User: What chemical problem does this site pose for an antibody?

Advisor: The target, a LysM peptidoglycan-binding domain-containing protein from Aedoeadaptatus acetigenes, presents helices that mix hydrophobic and basic side chains, flanked by acidic loops. A binder has to cover the greasy surface while accommodating both charges. Structures here are computed, not measured, as is each verdict on whether a change helps, harms or spares binding.

User: Here is the target: MGTTVPKSMETYQVREEYCVKPGDTLWSIASSYANEGDDLRLMIHRMVEANGLKDDCTLKPGETIYVVLEERELRSN

Here is the starting Fv: VH: QVQLQESGPGLVKPSQTLSLTCTVSGGSISDDDYDWSWIRQPPGKGLEWIGVIFPGGATIYSPSLKSRVSISWDTSKNQFSLKLSSVTPADTAVYYCARDDEELKDFVFAYWGQGTMVTVSS VL: QSALTQPPSVSGTPGQSVTISCAGANNDVGILNYVSWYQQLPGTAPKLMIYKVSKRLSGIPDRFSGSKSGNTASLTISGLQAEDEADYYCASIDGEEGLVFGTGTKLTVL

Here is the predicted structure of the unmutated complex.
């Protein structure tokens, strides 16, 4: 809880499971989840951290990985 | 102001490992707001991204170079480095280091080193 | 490496507008949502001009504008000036290759 967001909107992280397909890369997976304006570099970085990926960040088809997404939730004021 | 400066040998023999260092001044490479890349440009040709090192030290490489490339950092020296193994004359290029700023929310480089020419020749 | 296709050269006279295209070969990837443009003067490192298709970096004149349509991004330089003579590269994210630069365009101001 370092940086606060505006009181009318909160963001939080969720992890979605994704089954890696042949030919997938972190770029292609992140692009498939990204909305316009999203930070693709940050999405990839979060995926790398959440899955403990090693130096070259190799994906194995058939494995399940977490995709880290930001969700927004309107809170009561 | 942040500045980046590449250093390393200008001449490397075929089959050897090319090794370059980027020294960062005016800012810290361990700052979570940034990631750091290597890019190269063969003489008279276009730009080719090589790879990136993220805060915390994780790396992602261009698939075309992935089997031969390693990027690392030494936060105590405020440096990050490129190693490219098994070089051939096709690896002759100007090599740049560059910084990607999180606040732009893209994968782009507003800060570059001056570049260093590496020639691969017998 | 997958390439973004740019015309090898374009030319114009001072005061005219020129447009440099950047076409992705892979229609299955949303590569053009993250388009950037770099200017490179001879003997220097590239200079970031435009990111996220159309956003100018601070200090870049508004005569430089970026856009996209379909699988093609464009850099338009209006009010062309002699100092605009340079090489221009687009860049984008490819789902298979990561960060990819275009083939480059030499702009000549006549």
């Amino acid at each position: 809880m370092g940086t606060t967001v505006p009181k009318s909107m909160e963001t939080y992280q969720v992890r979605e499971e994704y089954c890696v397909k042949p030919g997938d890369t972190l770029w292609s997976i992140a692009s498939s989840y990204a909305n316009e304006g999203d930070d693709l570099r940050l999405m990839i970085h979060r995926m790398v951290e959440a899955n403990g990926l090693k130096d070259d960040c190799t994906l194995k088809p058939g494995e399940t990985i977490y995709v880290v997404l930001e969700e927004r939730e309107l809170r009561s004021n | 102001q942040v500045q980046l400066q590449e250093s390393g040998p200008g001449l490397v023999k075929p089959s050897q490992t090319l090794s370059l260092t980027c020294t960062v001044s005016g800012g810290s490479i361990s700052d979570d707001d940034y990631d750091w890349s290597w890019i190269r440009q063969p003489p008279g040709k276009g730009l080719e991204w090589i790879g990136v090192i993220f805060p915390g030290g994780a790396t992602i490489y261009s698939p075309s170079l992935k089997s031969r490339v390693s990027i690392s950092w030494d936060t105590s020296k405020n440096q990050f480095s490129l190693k490219l193994s098994s070089v051939t004359p096709a690896d002759t290029a100007v090599y740049y280091c560059a910084r990607d700023d999180e606040e732009l929310k893209d994968f782009v480089f507003a800060y570059w080193g001056q570049g260093t020419m590496v020639t691969v020749s017998s | 490496q997958s390439a973004l296709t740019q015309p090898p050269s374009v030319s114009g006279t001072p005061g005219q507008s020129v447009t440099i295209s950047c076409a992705g070969a892979n229609n299955d990837v949303g590569i053009l949502n993250y388009v950037s443009w770099y200017q490179q003067l001879p003997g220097t490192a590239p200079k970031l001009m435009i990111y996220k298709v159309s956003k100018r970096l601070s200090g870049i004149p508004d005569r430089f504008s970026g856009s996209k349509s379909g699988n093609t991004a464009s850099l338009t330089i209006s009010g062309l000036q002699a100092e605009d003579e340079a090489d221009y590269y687009c860049a984008s994210i490819d789902g298979e290759e990561g960060l990819v630069f275009g083939t480059g365009t030499k702009l000549t101001v006549l």

Numbering is sequential along each chain, with antibody residues marked heavy or light and unmarked ones belonging to the target. What does heavy D106N/F107T with light G98E do?

Advisor: The predicted effect is negative. In the baseline, the best design so far, heavy F107 in CDR-H3 packs on W27, while heavy D106 and light G98 only graze the target. The variant has no reliable pose, so lost aromatic packing is only a possible cause.

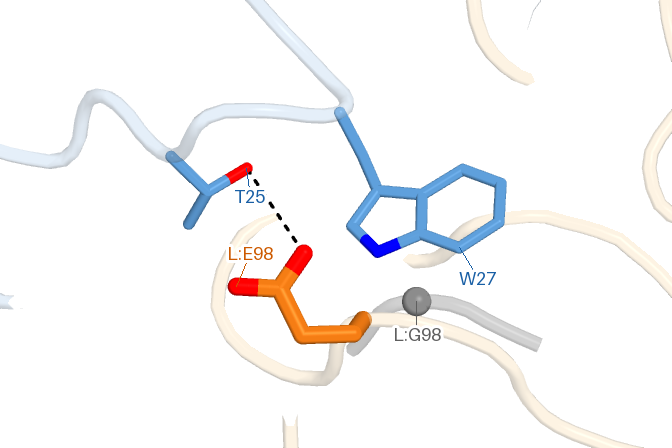
Light G98E near target T25 and W27, with the old side chain gray, the new orange and target residues blue. Only one of the repeated predictions is pictured each time, with dashes for its possible hydrogen bonds; some don't hold up in repeat predictions, and the text doesn't count them.

User: And heavy D35G/Y61F?

Advisor: This trial has a negative predicted effect. Heavy D35 in CDR-H1 forms a salt bridge with R41, and heavy Y61 rests on D56. No dependable pose emerges, but glycine cannot pair with arginine, which may account for the loss.

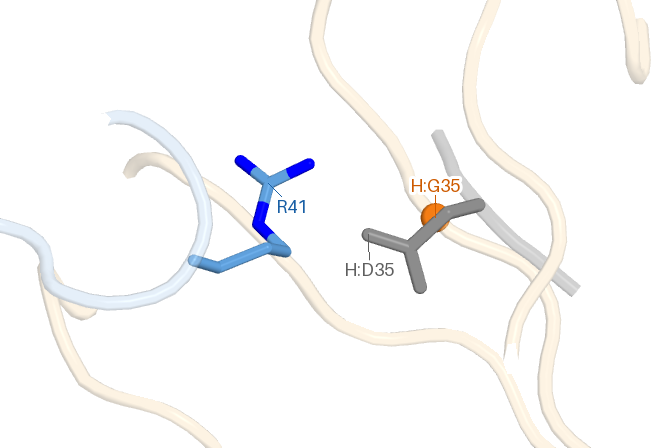
Heavy D35G beside target R41.

User: What about heavy E102D with light I93F/G95T?

Advisor: The predicted effect is positive, and this becomes the baseline. Heavy 102 trades its salt bridge to R41 for a backbone hydrogen bond and no longer crowds the like-charged D39. In CDR-L3, light F93 still covers W27 and L40, while light T95 loses the backbone bond to T25. Elsewhere, heavy W49 gains packing on W27, and heavy D35 a hydrogen bond to H45. Less repulsion may help, but no change is isolated.

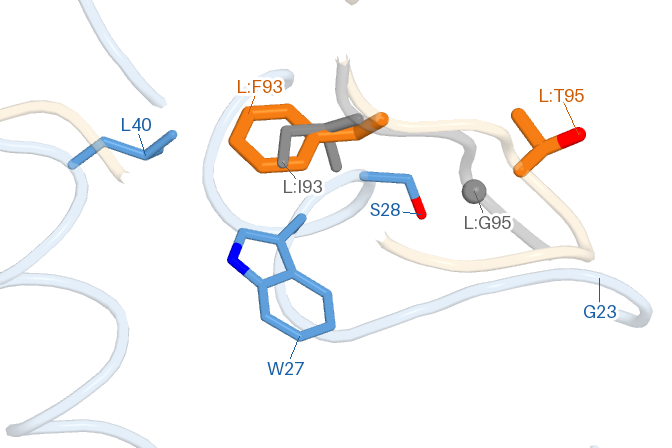
Light I93F/G95T near target G23, W27, S28 and L40, with the old binder laid onto the new pose.

User: How does heavy P55F with light F93L fare?

Advisor: Its predicted effect is negative. Heavy P55 lies against H45, and light F93 against W27 and L40. Replacing proline might loosen CDR-H2, or leucine might fit poorly; without a credible pose, the cause stays open.

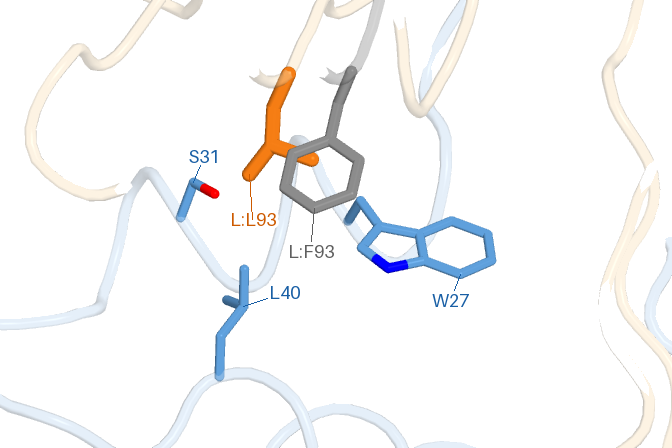
Light F93L near target W27, S31 and L40.

User: Suppose we take heavy Y34R/A58S with light L99R?

Advisor: Negative is the predicted effect here. Heavy A58 packs on K54, while heavy Y34 skims R41 and light L99 skims W27. The variant cannot be placed confidently, though the arginines could put positive charge beside R41 and into a hydrophobic patch.

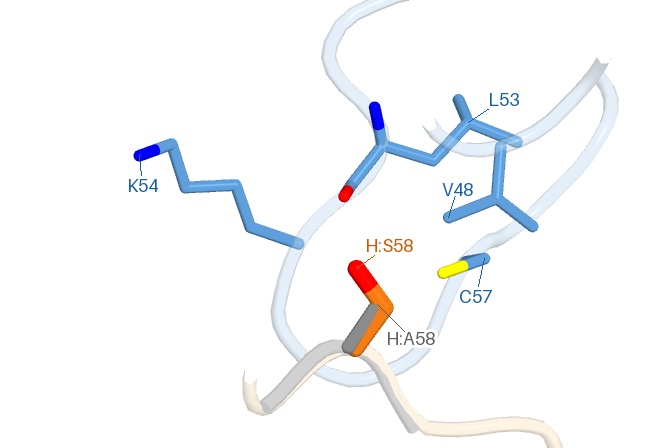
Heavy A58S near target V48, L53, K54 and C57, with the variant laid onto the earlier pose.

User: And heavy G56S/D101S with light F93I?

Advisor: These changes have a positive predicted effect and are carried forward. Heavy S56 now brushes V48, heavy S101 loses its faint touch on R41, and light I93 covers W27 and L40 as phenylalanine does. Heavy Y61 gains a backbone hydrogen bond to D56, yet heavy D102 moves near D39. These mixed shifts do not clearly explain the gain.

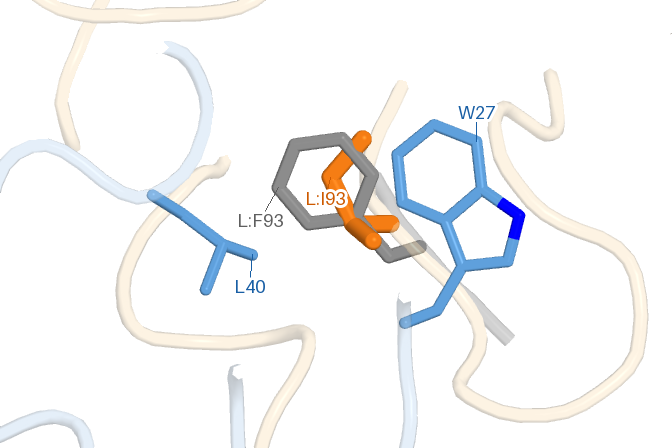
Light F93I against target W27 and L40, with the old binder laid onto the new pose.

User: What happens with heavy T59A/D102E and light I93T?

Advisor: The predicted effect comes out negative. Heavy T59 hydrogen-bonds to the backbone of K54 and D56, whereas alanine, lacking the hydroxyl, bonds to the D55 backbone instead. Heavy 102 loses the salt bridge it makes with R41 in this baseline, and the smaller, polar light T93 keeps W27 but loses L40. Any of these could contribute.

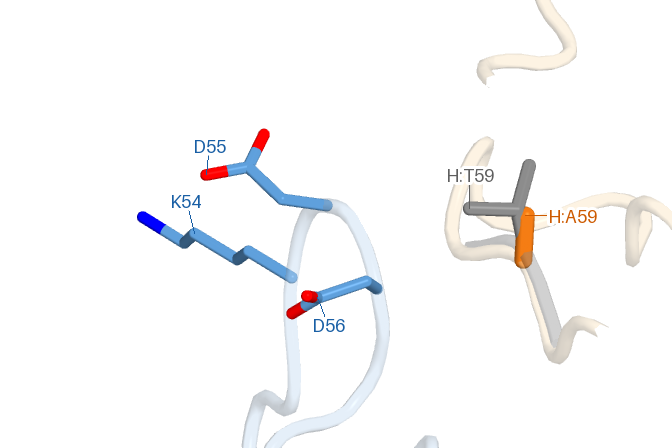
Heavy T59A beside target K54, D55 and D56.

User: What of heavy I60M with light L99I?

Advisor: The pair's predicted effect is positive, making it the baseline. Heavy M60 in CDR-H2 keeps isoleucine's packing on W27 and C57 and also reaches L26. Light I99 packs on W27, which leucine scarcely meets. Fuller hydrophobic coverage is a plausible reason, with either change or both responsible.

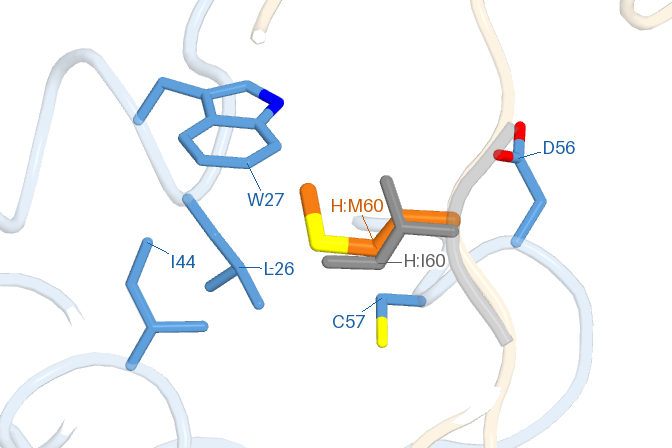
Heavy I60M among target L26, W27, I44, D56 and C57.

User: And heavy S101D/D102E with light T95I?

Advisor: The predicted effect is strongly negative. In this baseline, heavy S101 and D102 only graze the target, while light T95 packs on S28 and bonds to T25 through its backbone. Isoleucine may suit that polar edge poorly, but there is no trustworthy pose to check.

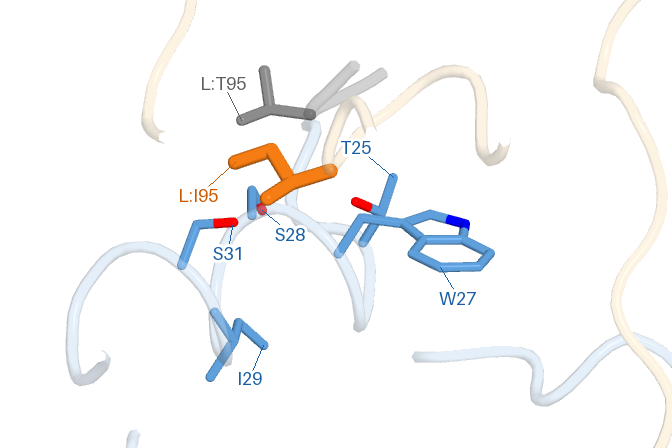
Light T95I near target T25, W27, S28, I29 and S31, with the variant laid onto the earlier pose.

User: What if heavy S101D/D102E comes with light I93T instead?

Advisor: That gives a negative predicted effect, though a smaller one. Heavy D101 just touches R41 and heavy E102 packs on it, but light T93 again loses L40. Heavy T59 shifts its backbone pairing from K54 and D56 to D55. Both trials with light I93T also include heavy D102E, so the blame cannot be separated.

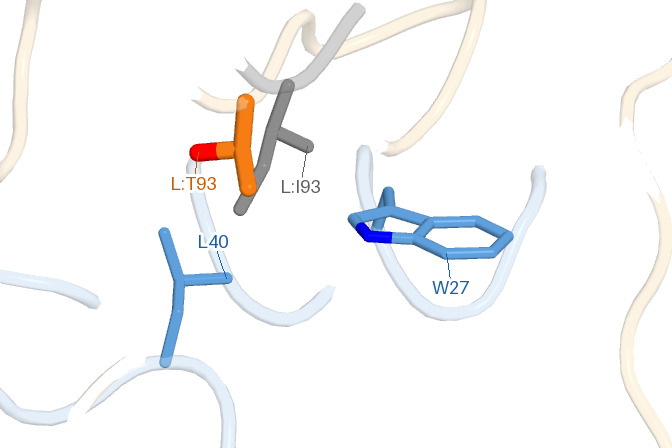
Light I93T beside target W27 and L40.

User: How about heavy M60F/K105G with light E96N?

Advisor: A large negative effect is predicted. Heavy M60 fits against L26, W27 and C57, heavy K105 lies on D39, and light E96 is marginal at T25. No clear pose results. A rigid ring may fit worse than flexible methionine, and glycine removes a positive charge beside an acidic loop.

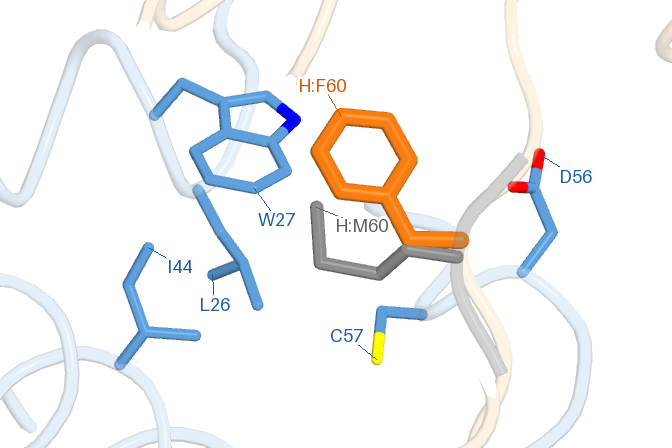
Heavy M60F near target L26, W27, I44, D56 and C57, with the variant laid onto the earlier pose.

User: And heavy D35E/Y61P with light Y34N?

Advisor: Here the predicted effect is sharply negative. Heavy D35 engages R41 and H45, heavy Y61 makes a backbone bond to D56, and light Y34 in CDR-L1 packs on L40 and bonds to the D38 backbone. The new pose is uncertain, but glutamate may overreach, proline lacks a backbone NH, and asparagine is much shorter than tyrosine.

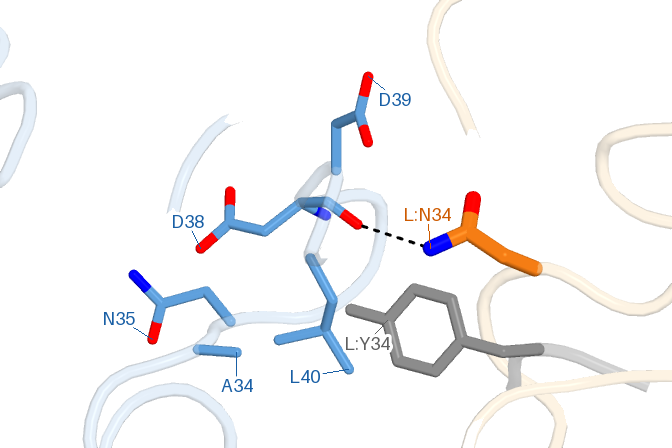
Light Y34N near target A34, N35, D38, D39 and L40.

User: What does heavy Y34H/F107W with light T95S do?

Advisor: Its predicted effect is markedly negative. Heavy H34 still grazes R41, heavy W107 retains packing on W27, R41 and I44, and light S95 keeps T25 and S28. Heavy F54 loses V48, but the contacts hardly explain so large a drop.

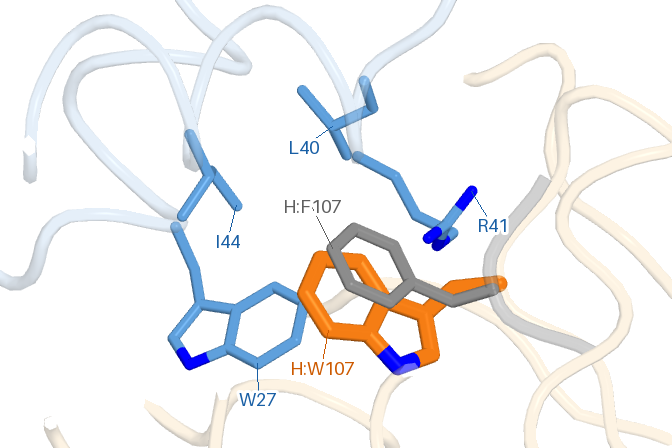
Heavy F107W among target W27, L40, R41 and I44.

User: And heavy F54W/A58G/D102S?

Advisor: The effect is predicted to be large and negative. Heavy F54 sits against I44, H45 and V48, heavy A58 against K54, and heavy D102 is peripheral. With no convincing pose, crowding by tryptophan and loss of alanine's methyl remain guesses.

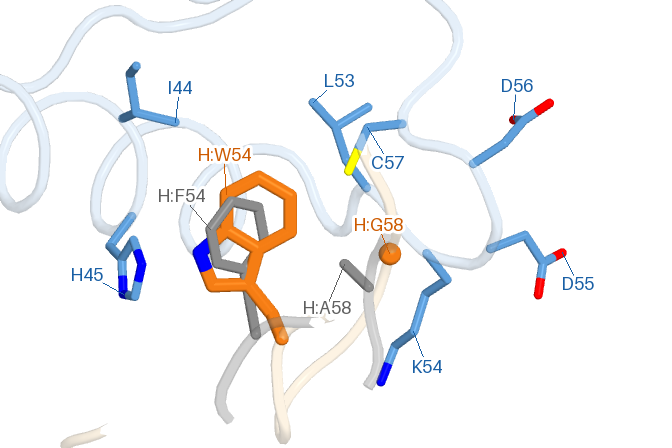
Heavy F54W/A58G near target I44, H45 and the L53 to C57 loop.

User: What about heavy S56D/T59K with light G98P?

Advisor: Strongly negative is the predicted effect. Heavy T59 anchors hydrogen bonds along K54 to C57, while heavy S56 brushes V48 and light G98 brushes W27. The variant finds no reliable pose. Lysine may disrupt that network despite the nearby acids, and aspartate or proline could also fit badly.

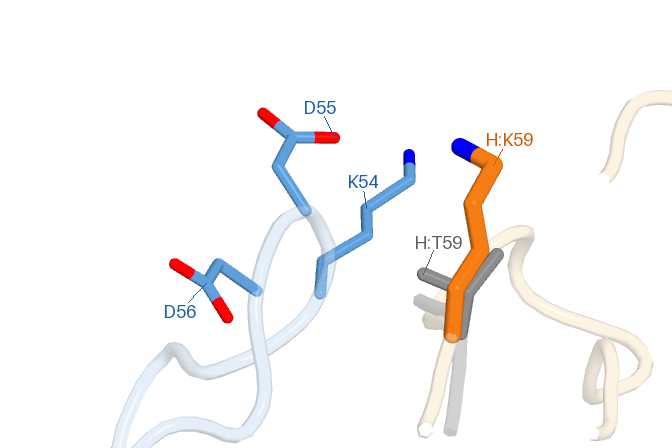
Heavy T59K beside target K54, D55 and D56.

User: Which design is best overall, and what does this target want?

Advisor: The best carries heavy G56S/I60M/D101S/E102D and light G95T/L99I. Its predicted binding is far better than the start's, with moderate confidence in the modelled interface.

Its sequence is: VH: QVQLQESGPGLVKPSQTLSLTCTVSGGSISDDDYDWSWIRQPPGKGLEWIGVIFPSGATMYSPSLKSRVSISWDTSKNQFSLKLSSVTPADTAVYYCARDSDELKDFVFAYWGQGTMVTVSS VL: QSALTQPPSVSGTPGQSVTISCAGANNDVGILNYVSWYQQLPGTAPKLMIYKVSKRLSGIPDRFSGSKSGNTASLTISGLQAEDEADYYCASIDTEEGIVFGTGTKLTVL

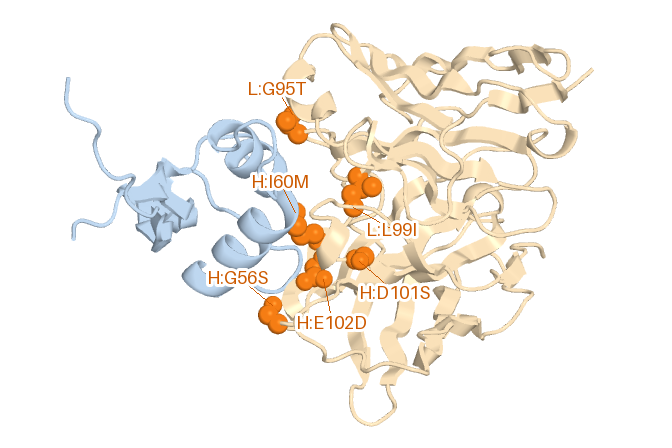
The final complex, with the target pale blue, the binder pale orange and side chains that differ from the start as orange spheres.

The predictions favor hydrophobic cover around W27 from heavy W49, M60 and F107 and light I93 and I99, with light I93 and Y34 on L40 and heavy F54 on I44, H45 and V48. They favor aspartates at heavy 35 and 100 to pair with R41. Along the K54 to C57 loop, heavy T59 and Y61 supply hydrogen bonds and heavy K66 a salt bridge to D56, while light T95 meets T25 and S28.

They disfavor designs with bulkier rings at heavy 54, 60 or 107, polar replacements around W27 and L40, or substitutions at heavy D35, T59 or Y61. Because the changes come in groups, these preferences at single positions remain inferences.